# Reading a minibinder interface on a lipocalin-like domain

The binder covered a patch of strands and loops on a lipocalin-like domain-containing protein from Xenorhabdus, where aliphatic and aromatic side chains lay among charged ones. The starting design, a helical minibinder of 64 residues, laid its first helix across this surface, with a loop and its fourth helix at the margins.

Target sequence: MKKRLTVGVLALSFCGYGLAGTNIKNDIIGIWAMTPLETGRANVVEFKENNVTYLYPFTCLRNGKKVISGTYYNGVTYDNEMERSTYSISNDVISITFNGEKKPYILLRFKGVEKQRGKTILKLSEVYGPIIGSTKTEFSYTKTDKIQPLCAQFFDN

Starting binder sequence: MLSKKLRRRLRNLIIVIIFLTGKGPGVKSKDVIDRVSEIISEEELKSMSKEELSAALIEVMDEM

Predicted starting complex, target first:
């Protein structure tokens, strides 16, 4: 009966981030470059095994049709080293806390990891920060081996 | 001159602002912190919430 199968499938699917015992932490390890937004926002985020994370803000700049990488805090800021952060995971929420602070500055919701044409894509939404409050906006991140924004791919007009 | 701990906290908030909004490409955190410290006293900055500090930092960054 379709209705019985549908209910069973939905139940298994919505428990999917616990599916097959896979841990969200295992899924997010690595370096991830955001698909640039129209505003030029193109962050890179790194999650490490030891619960360390680094946030690399990037903004893509454009001068006519020429792509220019924006100013960034790429672990080598003009102010000194990027400060380490730690992350923890509760259910599908990744909490990011700076250098010994107790309250997170950013909450990210894990939406999934997909393989697409040889690329690994992480889907996250921004749930909370001191600026934005709660949001359901979803962002795509491509797994990479470099702390480098994907600015070239959205300035090809 | 602001205390080391306060400067670090402000730097972290500036990083979060840039990360979440994309505001301030080309802006150095040192310059933002120096500017905000010209406007708001150290004692006042120490008493402000993350939300209040973020709003003040955004105002400064928008003017730069």
């Amino acid at each position: 009966m379709k209705k019985r199968l549908t209910v069973g499938v939905l139940a298994l699917s919505f428990c999917g981030y616990g599916l097959a015992g896979t841990n969200i932490k295992n899924d997010i390890i690595g370096i991830w470059a955001m698909t640039p937004l129209e505003t030029g926002r193109a962050n890179v985020v790194e999650f490490k095994e030891n619960n360390v994370t680094y946030l690399y803000p990037f903004t893509c700049l454009r001068n006519g049709k020429k792509v220019i990488s924006g100013t960034y805090y790429n672990g080598v800021t003009y102010d000194n080293e990027m400060e380490r952060s730690t992350y923890s995971i509760s259910n599908d929420v990744i909490s990011i806390t700076f250098n010994g602070e107790k309250k997170p500055y950013i909450l990210l919701r894990f939406k999934g990891v997909e393989k697409q044409r040889g690329k690994t894509i992480l889907k996250l939404s921004e749930v909370y920060g001191p600026i934005i409050g709660s949001t359901k906006t979803e962002f795509s991140y491509t797994k990479t081996d470099k702390i480098q924004p994907l600015c070239a791919q959205f300035f090809d007009n | 001159m602001l205390s080391k701990k306060l400067r670090r906290r402000l730097r972290n908030l500036i990083i979060v602002i840039i990360f979440l909004t994309g505001k301030g490409p080309g802006v150095k955190s040192k310059d933002v912190i120096d500017r905000v410290s010209e406007i708001i006293s150290e004692e006042e900055l120490k008493s402000m919430s993350k939300e209040e500090l973020s709003a003040a930092l955004i105002e400064v960054m928008d003017e730069m």

All structures here were modeled, so every effect on binding is a prediction rather than a measurement. Each round mutated the running best, initially the starting design, and was compared with it.

## The first helix and its flanks

Round 1 combined I17→R/K50→Q. Binder I17 had no steady contact, while K50, in the fourth helix, formed a salt bridge with target E101 and lay against Y105. Predicted binding was sharply reduced, and no reliable pose emerged. Losing the bridge or putting a charge on the first helix could have been responsible.

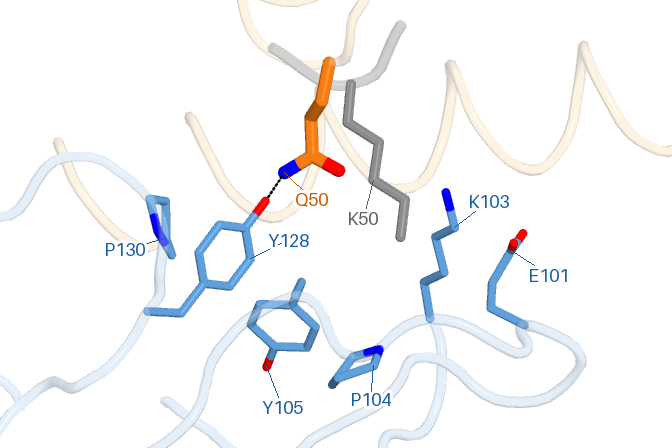
K50→Q near target E101 and Y105, with the old side chain gray, the new one orange and target residues blue, as in every close-up. The close-ups each come from a single predicted structure, whose polar contacts are dashed; the text counts only contacts that most of the models share.

In round 2, L20→D/S29→E replaced a first-helix leucine resting on target E126 and I132, and a second-helix serine with no lasting partner. The pair was computed to be unfavorable. D20 kept the backbone hydrogen bond to target R41 but brought its carboxylate close to E126, while E29 only grazed N74. Repulsion and lost hydrophobic packing were the likely costs.

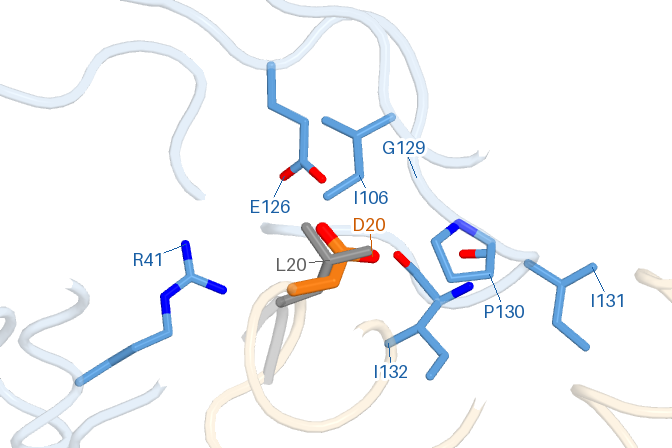
L20→D beside target R41, E126 and I132.

Round 3 tested R11→K/F19→W in the first helix. R11 brushed target E81; F19 sat against target N43, L55, P57 and I106 and hydrogen-bonded to the backbone-level partners R41 and N43. Predicted affinity decreased steeply, and the binder could not be placed with confidence. The larger indole may have overfilled the site, though the mutations were not separated.

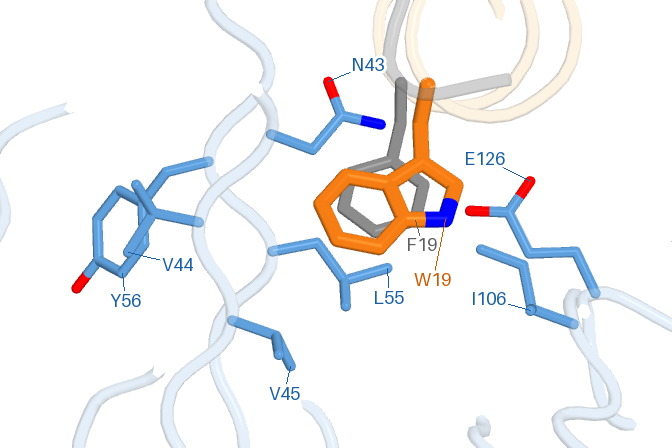
F19→W among target N43, L55 and I106.

Round 4 made P25→E alone, at a loop proline that leaned on target T59. It was predicted to be deleterious. The pose became uncertain, perhaps because a charged, flexible side chain suited this contact poorly.

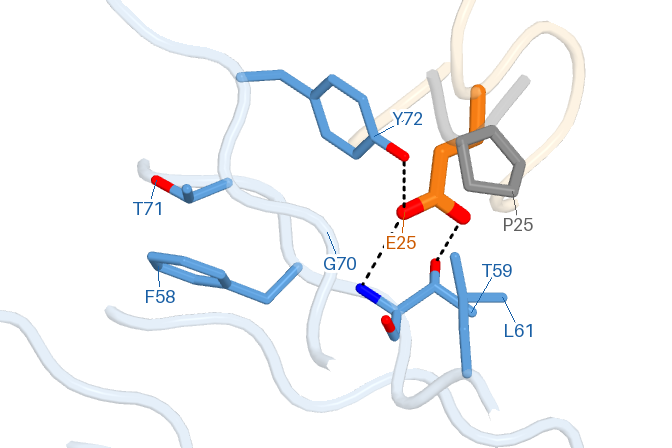
P25→E near target T59, L61 and Y72.

L13→F, in round 5, enlarged a first-helix residue lying against target Y105. This was computed to be strongly unfavorable, and no dependable complex was found. A rigid ring may have fitted less well than leucine.

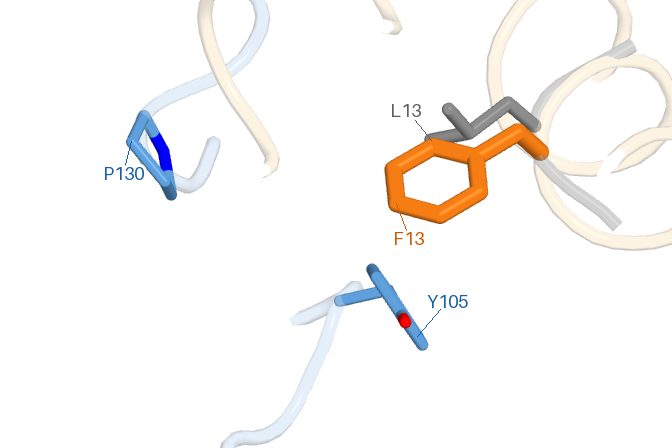
L13→F beside target Y105 and P130.

Round 6 introduced F19→D, replacing the ring held by target L55, P57 and I106. Predicted binding was greatly reduced, with no trustworthy pose. A short, charged side chain presumably could neither fill this hydrophobic site nor easily shed its water there.

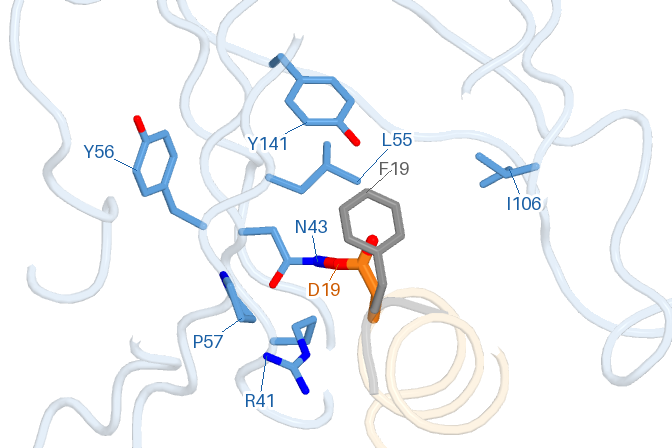
F19→D near target N43, L55, P57 and I106.

Round 7 joined L13→F/I18→V/V27→E. Binder L13 touched target Y105, I18 in the same helix touched P57, and loop residue V27 had no steady partner. Predicted affinity decreased. F13 made no lasting contact, V18 met target P57 and Y73, and E27 skimmed Y72 and Y73. Phenylalanine again seemed ill suited to position 13, although the contacts did not explain why this trio fared better than that mutation alone.

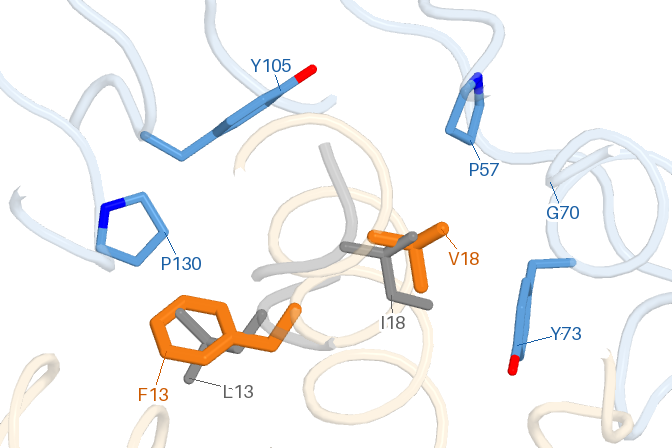
I18→V and L13→F with target P57, Y73 and Y105.

In round 8 came N12→Q/P25→E/K30→V. First-helix N12 grazed target F98 and Y105, P25 rested on T59, and second-helix K30 had no stable contact. The set was predicted to be deleterious. Q12 reached target F98, V30 stayed unengaged, and E25 still touched T59, but binder G22 lost its backbone hydrogen bond to that threonine. Given round 4, the glutamate was a plausible cause.

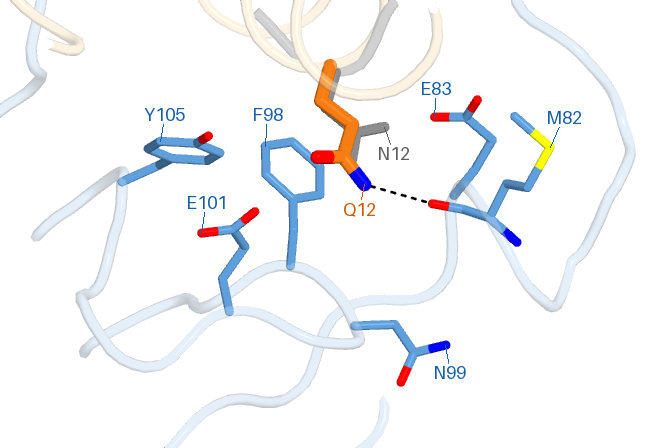
N12→Q near target F98, E101 and Y105.

Round 9 paired I15→F/S29→T. I15, in the first helix, contacted target P57 and M82, while S29 lacked a steady partner. Predicted binding was improved, and this became the running best. F15 settled against target L55, P57 and F98, whereas T29 only brushed V76. Binder R8 and N12 also gained hydrogen bonds to the target's N99 backbone and E101, respectively. The ring probably filled the hydrophobic surface more fully, though it was never tested alone.

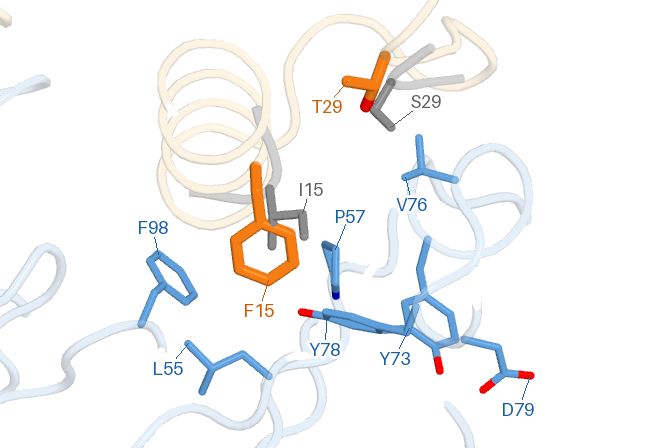
I15→F and S29→T with target L55, P57, V76 and F98.

## The loop and the fourth helix

Round 10 made S54→E at a fourth-helix serine in slight contact with target I131. It was predicted to be neutral, so the running best stood. E54 leaned on I131, but binder L13 lost that same partner, suggesting that contacts had merely been traded.

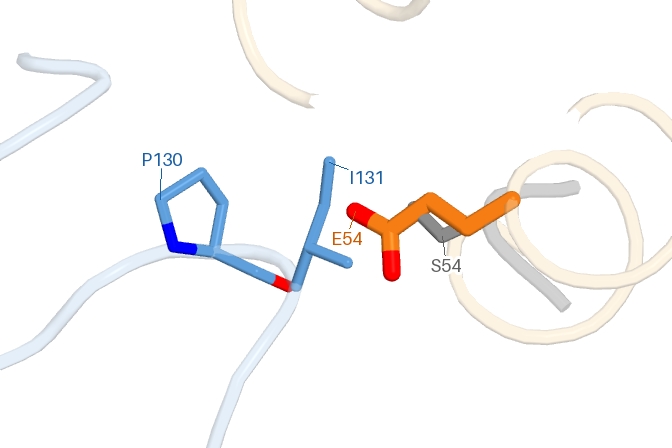
S54→E beside target P130 and I131.

Round 11 tried P25→V/A56→S. The proline now lay against target T59, L61 and Y72, while fourth-helix A56 made no steady contact. Predicted binding was essentially unchanged, and neither mutation was kept. V25 touched target T59, I68 and S69, and S56 remained unengaged. A compact nonpolar residue apparently could replace proline where glutamate had done poorly.

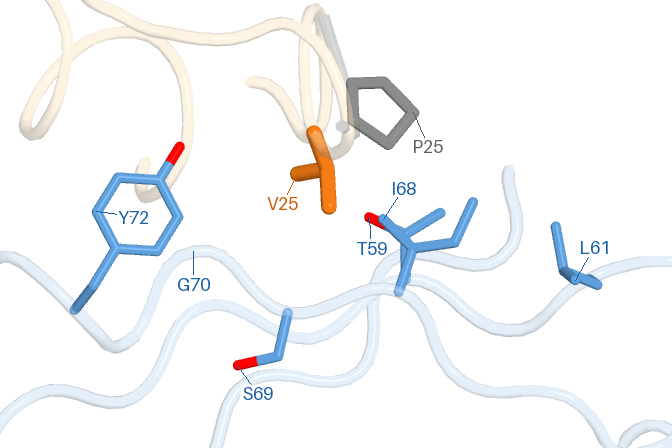
P25→V among target T59, L61, I68 and S69.

Round 12 brought F19→R/P25→G/E51→I. F19 filled its site, which now included target V45; P25 met T59, L61 and Y72; and fourth-helix E51 grazed P130. The combination was computed to be highly unfavorable and gave no credible pose. Charge at position 19 was a likely cause, though glycine may also have loosened the loop.

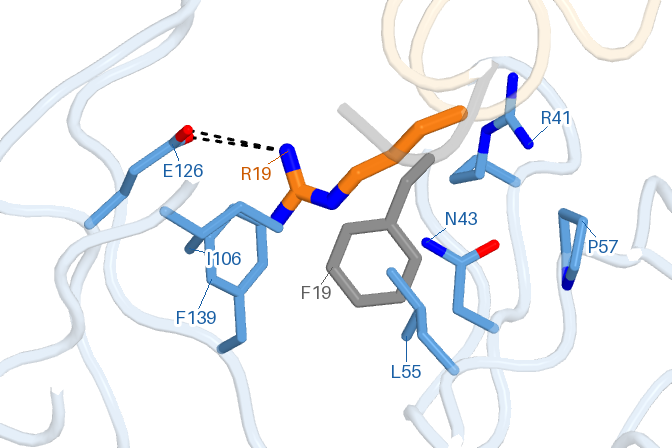
F19→R near target R41, L55, P57 and I106.

For round 13, the mutations were R11→Y/G26→N/V27→I. R11 lay against target E81, and in the loop G26 brushed Y72 while V27 rested on it. Predicted affinity stayed about level, leaving the running best in place. The binder shifted: Y11 met target T77, N26 skimmed I68, and I27 had no steady contact. New packing on target Y105 may have offset losses at N99, Y72 and L61.

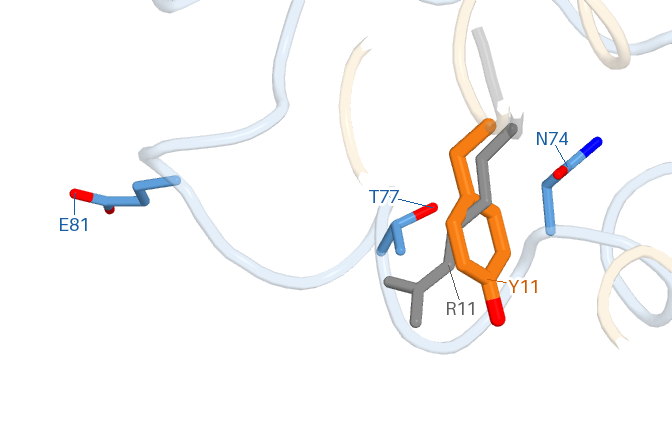
R11→Y near target N74, T77 and E81.

Round 14 reversed a charge with K50→D, at a lysine that by then only grazed target Y105 and I131. The mutation was predicted to be beneficial and was carried forward. D50 lay loosely near target K103 and P130, while binder L13 and V16 gained packing on P130, and L20 on I106. An acid probably suited the nearby lysine better, and its shorter side chain may have let the first helix settle.

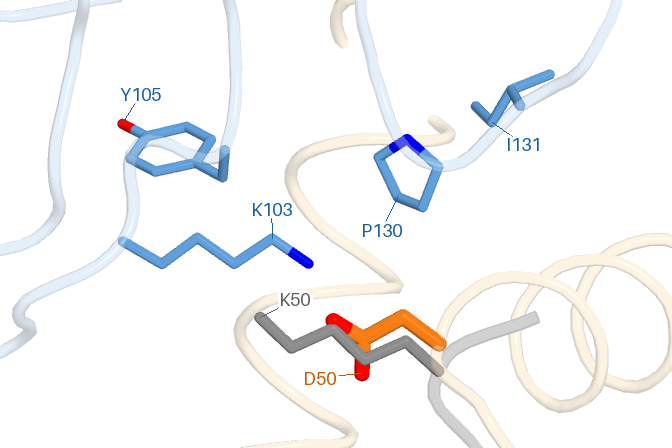
K50→D near target K103, Y105 and P130.

## Along the first helix

Round 15 combined I18→V/F19→Y/L45→K. I18 touched target P57, F19 occupied its hydrophobic site, and third-helix L45 had no steady target contact. Predicted affinity decreased markedly, with no convincing placement. The tyrosine hydroxyl may have been hard to bury, or K45 may have disturbed the binder's own fold.

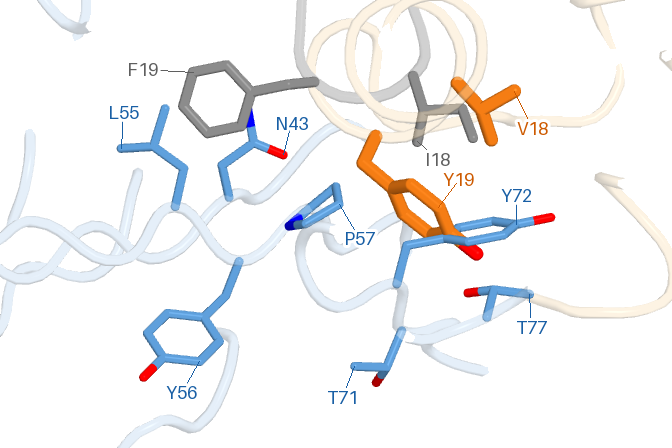
F19→Y and I18→V laid onto the earlier design's pose, near target N43, L55 and P57.

In round 16, R11→W/I18→L/D50→V altered an arginine now salt-bridged to target E81, the isoleucine on P57, and the aspartate near K103. Predicted binding was heavily reduced. In a shifted pose, W11 found no steady partner, L18 met target R41, and V50 skimmed the area around Y105 and P130. Binder F15 lost target F98 and Y105, so removing the charges may have helped unseat the helix.

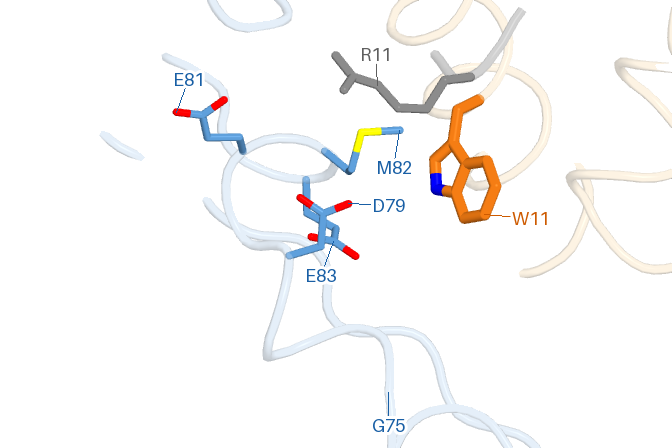
R11→W near target D79, E81 and M82.

Round 17 tested I17→G/K28→P. I17 now rested on target I131, while loop residue K28 had no lasting contact. This was predicted to be strongly deleterious. The binder moved, G17 made no steady contact, and P28 met target Y72; binder F15 lost P57, and V16 lost F98 and P130. Glycine plausibly weakened both the packing and the helix, though proline could have redirected the loop.

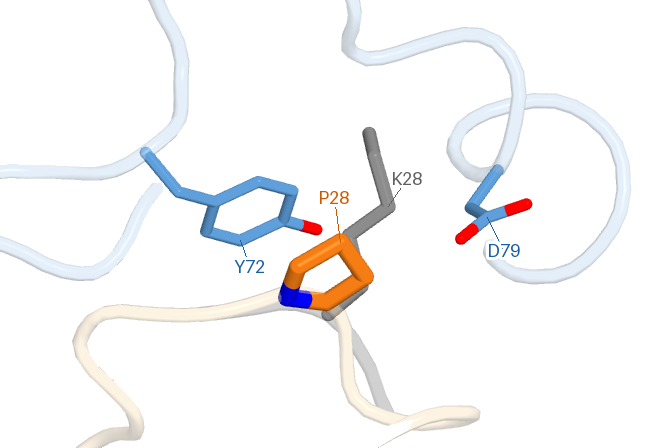
K28→P near target Y72 and D79, with the old binder laid onto the new pose.

Round 18 made N12→I/V27→I/S54→A. N12 touched target F98, V27 had no steady partner, and S54 brushed P130. The set was computed to be favorable and became the running best. I12 nestled among target M82, F98, E101 and Y105, A54 lay on P130 and I131, and I27 only grazed Y72. Binder R8 also gained a salt bridge to target E81. Replacing polar groups at hydrophobic surfaces probably helped, though no single mutation could be credited.

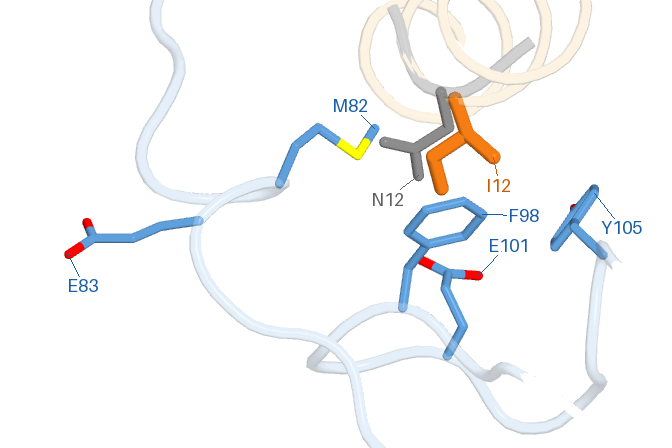
N12→I among target M82, F98, E101 and Y105.

## The interface as a whole

The best design overall came from round 18 and carried N12→I/I15→F/V27→I/S29→T/K50→D/S54→A. Its predicted binding was greatly improved over the start, with a confidently modeled interface in which D50 formed a salt bridge with target K103.

Final binder sequence: MLSKKLRRRLRILIFVIIFLTGKGPGIKTKDVIDRVSEIISEEELKSMSDEELAAALIEVMDEM

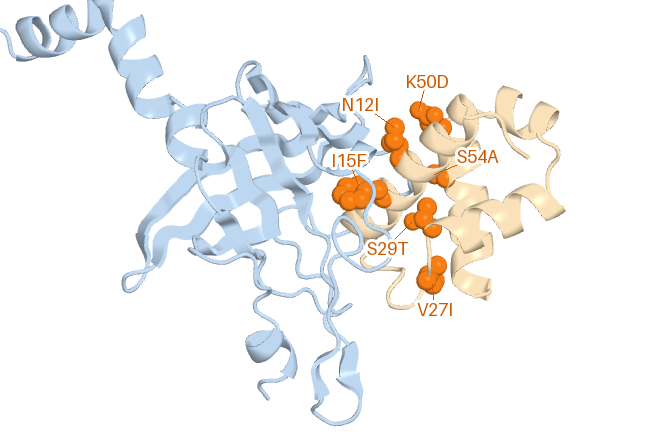
The final complex, with the target pale blue, the binder pale orange, and side chains that differ from the start as orange spheres.

The predictions favored a hydrophobic first helix: phenylalanines at binder positions 15 and 19 against target L55 and P57, and aliphatic residues at 12, 13, 16, 17, 18 and 20 across a surface that included target F98, Y105, I106, P130 and I131. At the edges, they favored arginines at binder 8 and 11 near target E81, aspartate at 50 near K103, and a compact nonpolar residue at 25 against T59. Alanine at 54 belonged to the best design, though that position also tolerated glutamate.

The predictions argued against replacing binder F19, since every variant that did so fared far worse, although only aspartate was tried alone. They also disfavored phenylalanine at 13 and glutamate at 25 and, with less certainty, an acid at 20 beside target E126 and arginine or glycine at 17.